# Fitting a nanobody to proteasome assembly chaperone 3

How does a protein grip a surface that is both oily and charged? This site on proteasome assembly chaperone 3, from *Auxenochlorella protothecoides*, is mostly helical, with leucines lying among glutamines, arginines and aspartates. A binder must cover nonpolar patches while compensating polar groups for the water they lose. All structures and binding outcomes here are computed rather than measured.

The target: MGDGPESFPVRSRSLKISIQSEPADVFVSRYTDRVLVVISQLASFGTVLSTQREQVLGRGSTFKVDTLLGDRANPMPELCARQLAQSAADAGCDLPLLICLGLRPSAATLAGMRELLDAVAQHNIW

The starting nanobody: EVQLVESGGGLVQAGGSLRLSCAASGRTLRIYDMGWFRQAPGKERTFVARINSSDGSTYYADSVKGRFTISRDNAKNTVYLQMNSLKPEDTAIYYCAAVAEYGDRLIVFYWGQGTQVTVSS

Backbone model:
């Protein structure tokens, strides 16, 4: 928000959180057709993923997760992306996500994901 | 952090009922599927029931279908397991868990401490 003669709603947010005792920068930017989420402890893109809500006839919604860039053998990034999509949906965000996770190895673990997801919920970054 | 605390266990006669509760402290349970698992003496921990975080769908082990019902109350940050028509083979420590589905597996984010259920003949 600026102090000038004109102002308008902010559609992006930056903050710093801690994951496994290391800082992580979080950037969230909402666009017309999606939300960009960057969670970075390293100076690289790491794993890039997309999520998209799927309606399953007679069962309601779920999330399709696609790994666009990075190691597909590690399940932790895809699990993280799915839980981020669920967190966004719980907060009322119905847009697809584009997610960049530049995490240290210690954060790309179950313990790191617990901390990441707790922080996202606490700060309501959506 | 999420901590899960089960309650409601105890000794009950065969044919009886118990209701287990699992209260989370700290964070909301909304982003996690919630599940119940049990461990009979000398056995591995096995799946009992799960409730899906996205749509509230429920899933049960064949051995408990029709007798057990899982439900959740997001406002109270609590999940329940209603156990009816209890049998001696239901005797176990029951664990609440916060989980997520990955492929054909459940990944457990948090385990509860467990509550003992003993069903006498």
């Amino acid at each position: 928000m600026g102090d000038g003669p004109e102002s308008f709603p902010v559609r992006s947010r930056s903050l710093k959180i801690s994951i496994q005792s290391e800082p992580a920068d979080v950037f969230v930017s909402r666009y017309t057709d999606r939300v960009l989420v960057v969670i970075s402890q390293l100076a690289s893109f790491g794993t890039v993923l997309s999520t998209q809500r799927e309606q399953v006839l007679g069962r309601g919604s779920t999330f399709k997760v696609d790994t666009l860039l990075g190691d597909r053998a590690n399940p932790m990034p895809e699990l993280c992306a799915r839980q981020l999509a669920q967190s966004a949906a719980d907060a009322g965000c119905d847009l697809p996500l584009l997610i960049c996770l530049g995490l240290r190895p210690s954060a790309a673990t179950l313990a790191g994901m617990r901390e990441l997801l707790d922080a996202v919920a606490q700060h309501n970054i959506w | 952090e999420v901590q899960l605390v089960e309650s409601g266990g105890g000794l009950v006669q065969a044919g009886g009922s118990l209701r287990l509760s699992c209260a989370a402290s700290g964070r909301t349970l909304r982003i996690y599927d919630m599940g119940w698992f049990r461990q009979a003496p000398g056995k591995e921990r096995t799946f009992v029931a799960r409730i899906n975080s996205s749509d509230g769908s429920t899933y049960y082990a064949d051995s408990v279908k029709g007798r057990f019902t899982i439900s959740r109350d997001n406002a109270k940050n609590t999940v329940y397991l209603q156990m009816n028509s209890l049998k001696p083979e239901d005797t176990a420590i029951y664990y609440c868990a916060a989980v997520a589905e990955y492929g054909d597996r459940l990944i457990v984010f948090y385990w509860g401490q467990g509550t003992q259920v003993t069903v006498s003949s």

Numbering runs sequentially along each chain, without an antibody scheme. Mutated residues belong to the binder, and the partners they touch belong to the target. Each variant is made from, and compared with, the incumbent, the best design so far.

## Arginine 27 to tyrosine, valine 108 to serine

What follows if CDR1 loses a charge and CDR3 gains a hydroxyl? The variant is expected to be a much weaker binder. Arg27 originally lies against Asp118 and hydrogen-bonds to Gln122, while Val108 grazes Leu110. No reliable pose emerges, and neither mutation can be singled out.

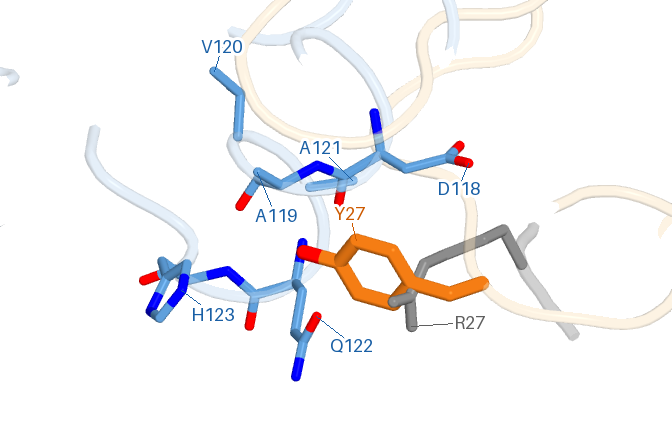
Arginine 27 to tyrosine, overlaid on the earlier pose near Asp118 and Gln122, with the old side chain gray, the new orange and target residues blue. Here and below, any dashes link polar atoms that lie close in one sampled model; only those that persist from model to model count as bonds in the text.

## Asparagine 52 to arginine, serine 53 to arginine

How does CDR2 fare with two added positive charges? This pair is expected to make a stronger binder and becomes the incumbent. Ser53 only brushes Gln86, but Arg53 packs against it and forms a salt bridge with Asp90, which the binder's Arg30 gives up. Position 52, previously without a steady partner, just reaches Arg59. The new bridge plausibly helps, though the mutations share the credit.

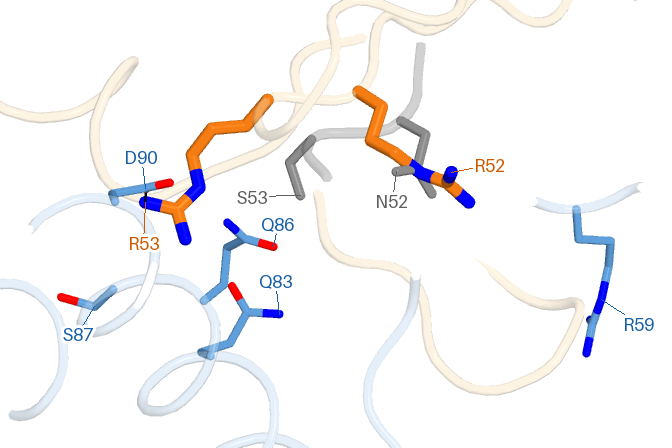
Both CDR2 arginine mutations, with Arg59, Gln86 and Asp90.

## Arginine 27 to leucine, phenylalanine 109 to leucine

What about a leucine in both CDR1 and CDR3? A much weaker binder is expected. Leu27 loses arginine's salt bridge to Asp118 and its contacts with Ala121 and Gln122. Leu109 keeps the backbone hydrogen bond to Arg114 but loses phenylalanine's packing against Leu79, Leu110 and Leu117. Either loss could matter.

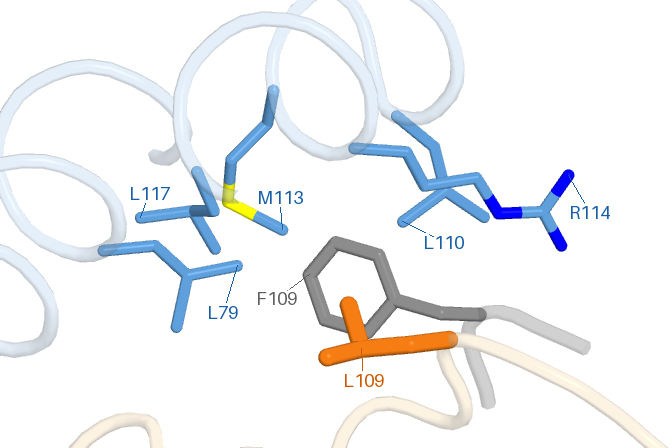
Phenylalanine 109 to leucine, among Leu79, Leu110, Arg114 and Leu117.

## Valine 108 to methionine

What does a longer, unbranched side chain do here in CDR3? The variant is expected to bind much more weakly. Both residues merely skim Leu110, although the binder's Arg27 now leaves Ala121 and Gln122. Local contacts do not explain this; valine may help shape the loop.

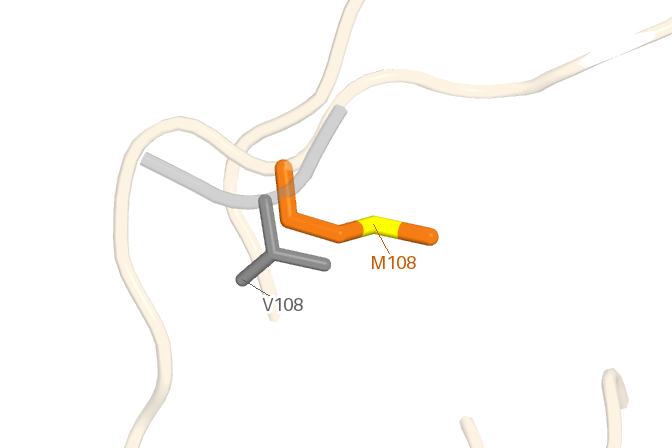
Valine 108 to methionine, with no target residue close enough to draw.

## Tyrosine 32 to phenylalanine

Does one CDR1 hydroxyl matter? Without it, the design is expected to be a stronger binder, and it takes over as incumbent. Tyrosine hardly reaches Arg114 and Leu117, whereas phenylalanine rests against Gln83 and Leu117. The binder's Thr28 also gains a hydrogen bond to Asp118. A wholly nonpolar ring probably settles more easily beside leucine.

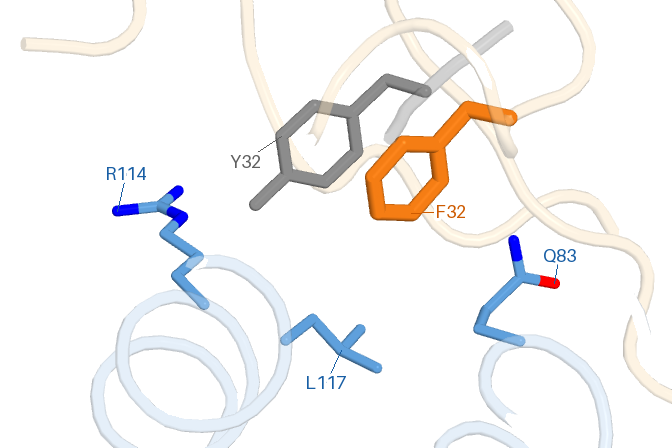
Tyrosine 32 to phenylalanine, with Gln83, Arg114 and Leu117.

## Isoleucine 31 to threonine

What if its CDR1 neighbor becomes smaller and more polar? We expect a much weaker binder. Threonine retains the backbone hydrogen bond to Gln83 and the contact with Ser87, but loses packing against Gln83 and Gln86. The binder's Thr28 also leaves Leu117 and Asp118. Isoleucine's hydrocarbon bulk seems useful even against polar residues.

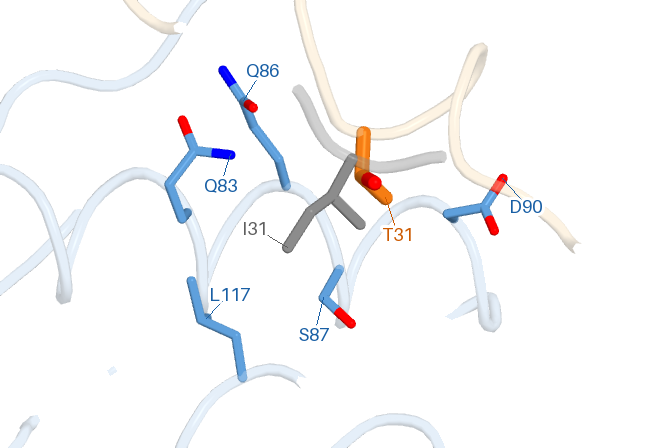
Isoleucine 31 to threonine, beside Gln83, Gln86 and Ser87.

## Isoleucine 31 to aspartate, phenylalanine 32 to serine

And if both these CDR1 positions turn polar? This variant is expected to be a far weaker binder, with no dependable pose. Removing the hydrocarbon that covers Gln83, Gln86 and Leu117 is a likely cause, though the two effects cannot be separated.

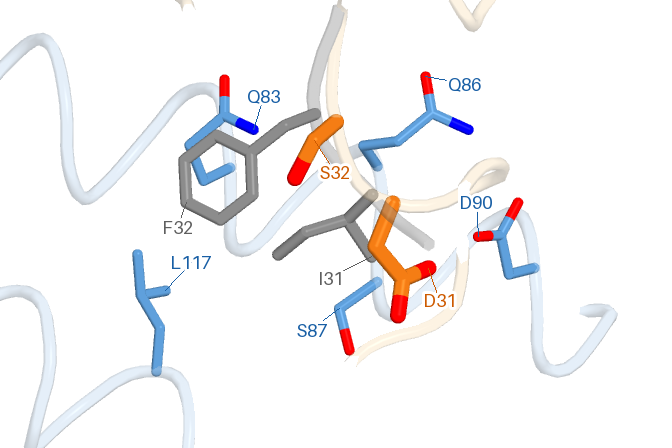
Isoleucine 31 to aspartate and phenylalanine 32 to serine, overlaid on the earlier pose near Gln83 and Leu117.

## Tyrosine 110 to proline

How does proline suit the end of CDR3? Predicted binding is much weaker. Tyrosine lies against Arg114, while the variant has no trustworthy pose. Proline removes the aromatic ring and restricts the backbone, and either might unsettle the loop.

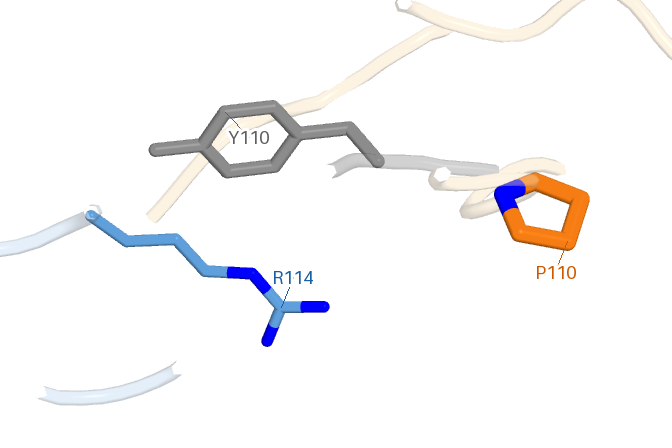
Tyrosine 110 to proline, overlaid on the earlier pose beside Arg114.

## Threonine 28 to phenylalanine, valine 108 to leucine

What does more nonpolar bulk in CDR1 and CDR3 bring? The expectation is a much weaker binder. Thr28 touches Leu117 and hydrogen-bonds to Asp118, and Val108 grazes Leu110, but the variant cannot be placed reliably. Crowding at 28 or altered loop shape at 108 could be responsible.

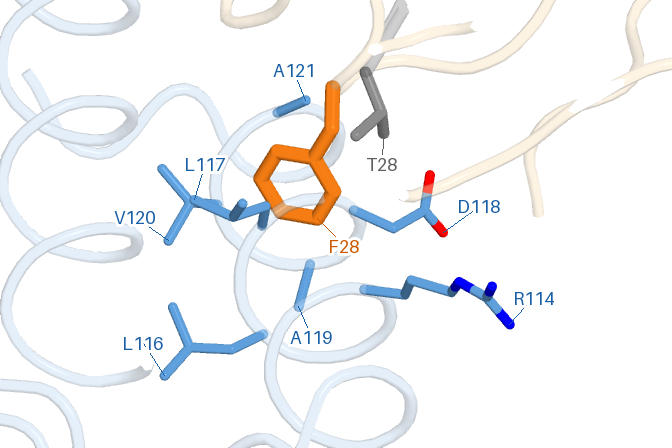
Threonine 28 to phenylalanine, overlaid on the earlier pose near Leu117 and Asp118.

## Arginine 27 to lysine, valine 108 to isoleucine

How do two conservative swaps in these loops fare? Together they are expected to give a much weaker binder. Here the incumbent's Arg27 rests on Ala121 and its Val108 skims Leu110. The variant has no reliable pose, so the cause stays unresolved, but keeping charge and branching is apparently not enough.

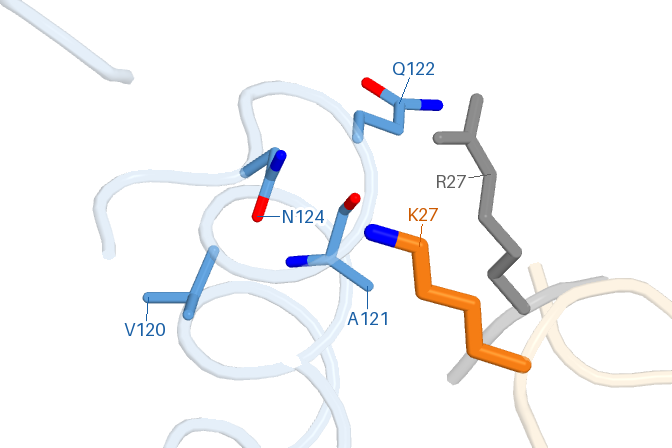
Arginine 27 to lysine, overlaid on the earlier pose near Ala121 and Gln122.

## Threonine 28 to glycine

What if this CDR1 side chain disappears? The variant is expected to be a weaker binder. Threonine's packing against Leu117 and Asp118 goes, along with its hydrogen bond, and glycine only brushes Ala121. Added backbone flexibility may also carry a cost.

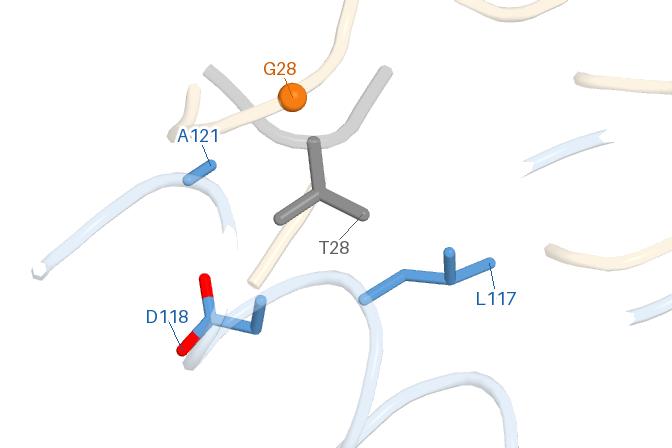
Threonine 28 to glycine, with Leu117, Asp118 and Ala121.

## Alanine 100 to asparagine

How does an amide suit this CDR3 position? It is expected to make a much weaker binder. Alanine scarcely touches Leu79 and Gln83, while asparagine presses against both and hydrogen-bonds to Gln83. The added contacts do not explain the decline; perhaps burying the amide costs more than its bond repays.

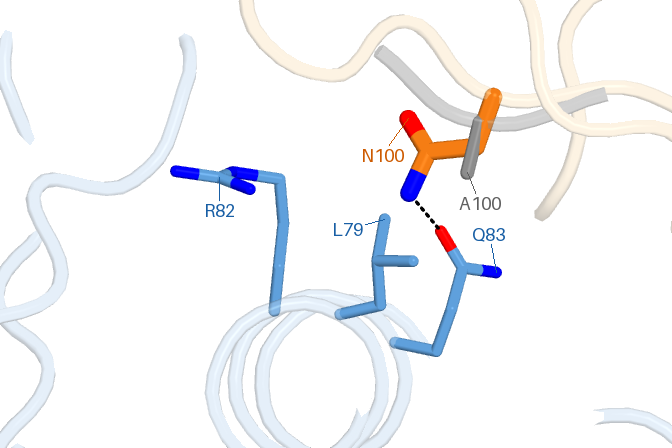
Alanine 100 to asparagine, beside Leu79, Arg82 and Gln83.

## Tyrosine 102 to asparagine

And the same amide two positions along CDR3? This variant is expected to be a stronger binder and replaces the incumbent. Tyrosine covers Pro75, Glu78 and Leu79; asparagine keeps Leu79 and hydrogen-bonds to Arg82. The pose shifts, so the binder's Arg27 forms a salt bridge with Asp118 while its Thr28 loses contact. The gain may owe as much to this reseating as to the amide's bond.

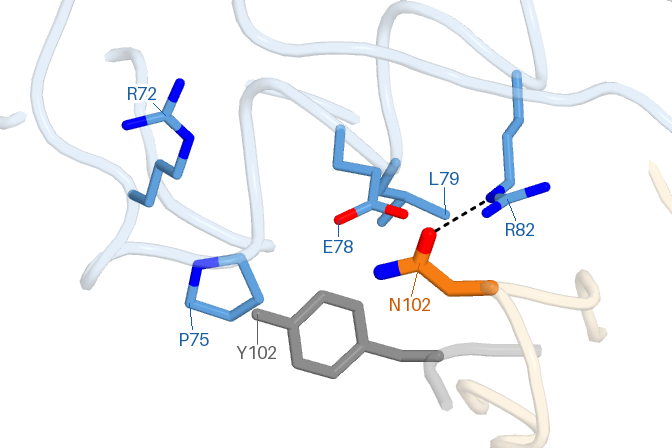
Tyrosine 102 to asparagine, with Pro75, Glu78, Leu79 and Arg82.

## Threonine 28 to isoleucine, phenylalanine 109 to methionine

What comes of aliphatic replacements in CDR1 and CDR3? A stronger binder is expected, and both carry forward. Position 28 has no steady partner before or after. Met109 keeps Leu79, Leu110 and the backbone bond to Arg114, but gives up packing against Met113, Arg114 and Leu117. The binder's Phe32 now reaches Leu117. Flexible methionine may let the loops settle, but its contribution is not isolated.

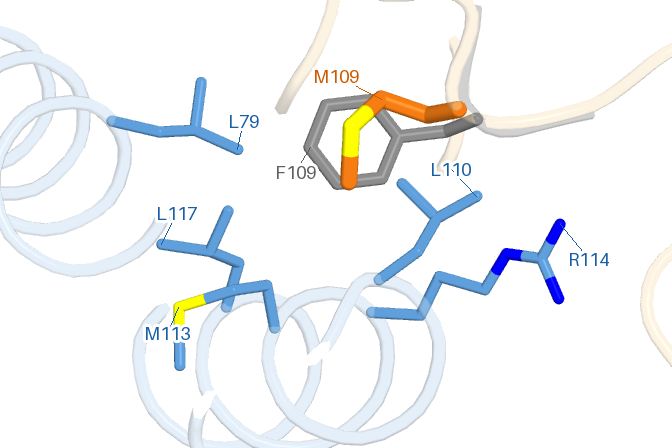
Phenylalanine 109 to methionine, among Leu79, Leu110, Met113 and Leu117.

## Arginine 27 to leucine, methionine 109 to tyrosine

What if leucine in CDR1 accompanies an aromatic ring in CDR3? The design is expected to be a far weaker binder. It adopts a different pose, with Leu27 against Leu110 and Arg114, and Tyr109 against Pro75 and Leu79. Position 27's salt bridge and position 109's backbone bond both vanish, and either mutation could drive the move.

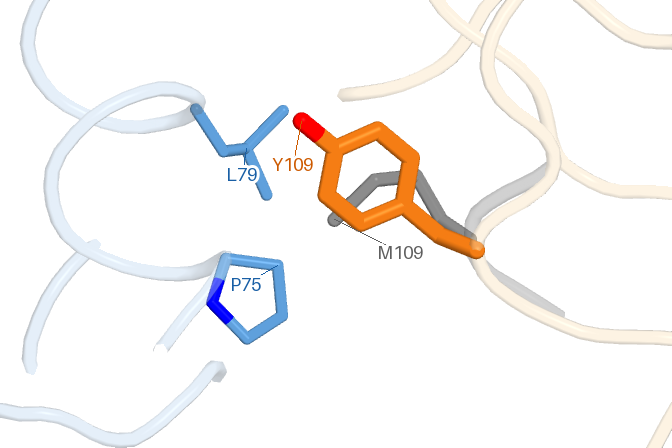
Methionine 109 to tyrosine near Pro75 and Leu79, with the old binder overlaid on the new pose.

## Arginine 27 to isoleucine

What happens when this CDR1 position changes alone? We expect a much weaker binder. Arginine's salt bridge to Asp118 disappears, and isoleucine only grazes that residue, Ala121 and Gln122. New packing by the binder's Ile28 does not compensate. Arginine's reach and charged tip both seem to matter.

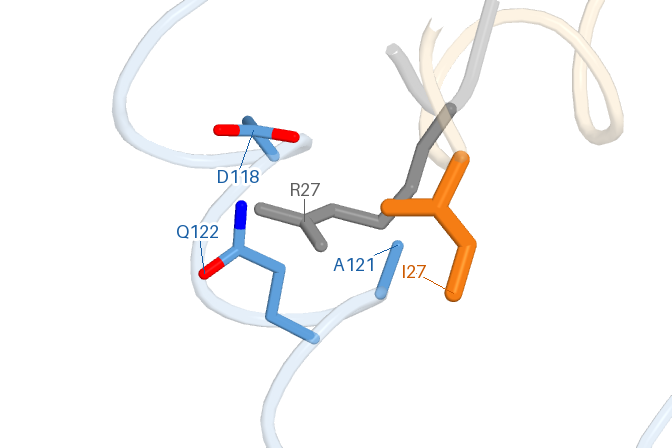
Arginine 27 to isoleucine, with Asp118, Ala121 and Gln122.

## What this target asks of a binder

The best design carries Ile28, Phe32, Arg52, Arg53, Asn102 and Met109. It is expected to be a much stronger binder than the start, and its interface is modelled with confidence.

Its sequence: EVQLVESGGGLVQAGGSLRLSCAASGRILRIFDMGWFRQAPGKERTFVARIRRSDGSTYYADSVKGRFTISRDNAKNTVYLQMNSLKPEDTAIYYCAAVAENGDRLIVMYWGQGTQVTVSS

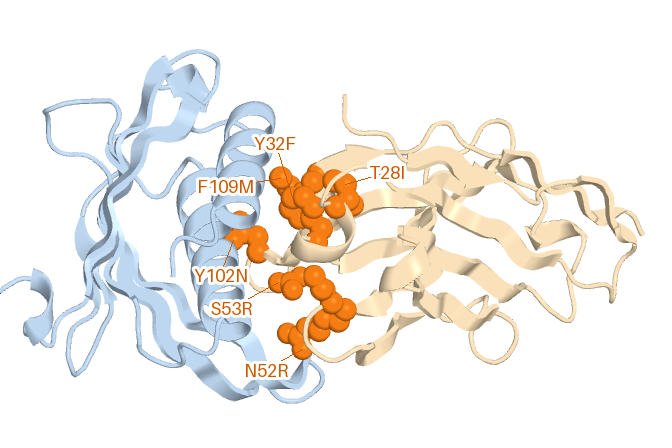
The final complex, with the target pale blue, the binder pale orange and side chains that differ from the start as orange spheres.

The predictions favor nonpolar side chains over the target's leucines: the binder's Ile31 and Phe32 on Leu117, and Met109 on Leu79 and Leu110. They favor arginines at 27 and 53, paired with the target's Asp118 and Asp90. The binder's Asn102 supplies a small amide for Arg82, its Arg52 bonds to the backbone of Arg59 and Ser61, and its Tyr110 lies against Arg114.

They disfavor polar residues at binder position 31, glycine at 28, asparagine at 100 and proline at 110. Every variant replacing Arg27 or Val108 is predicted to bind much more weakly, although most carry a second mutation, so both residues are best kept.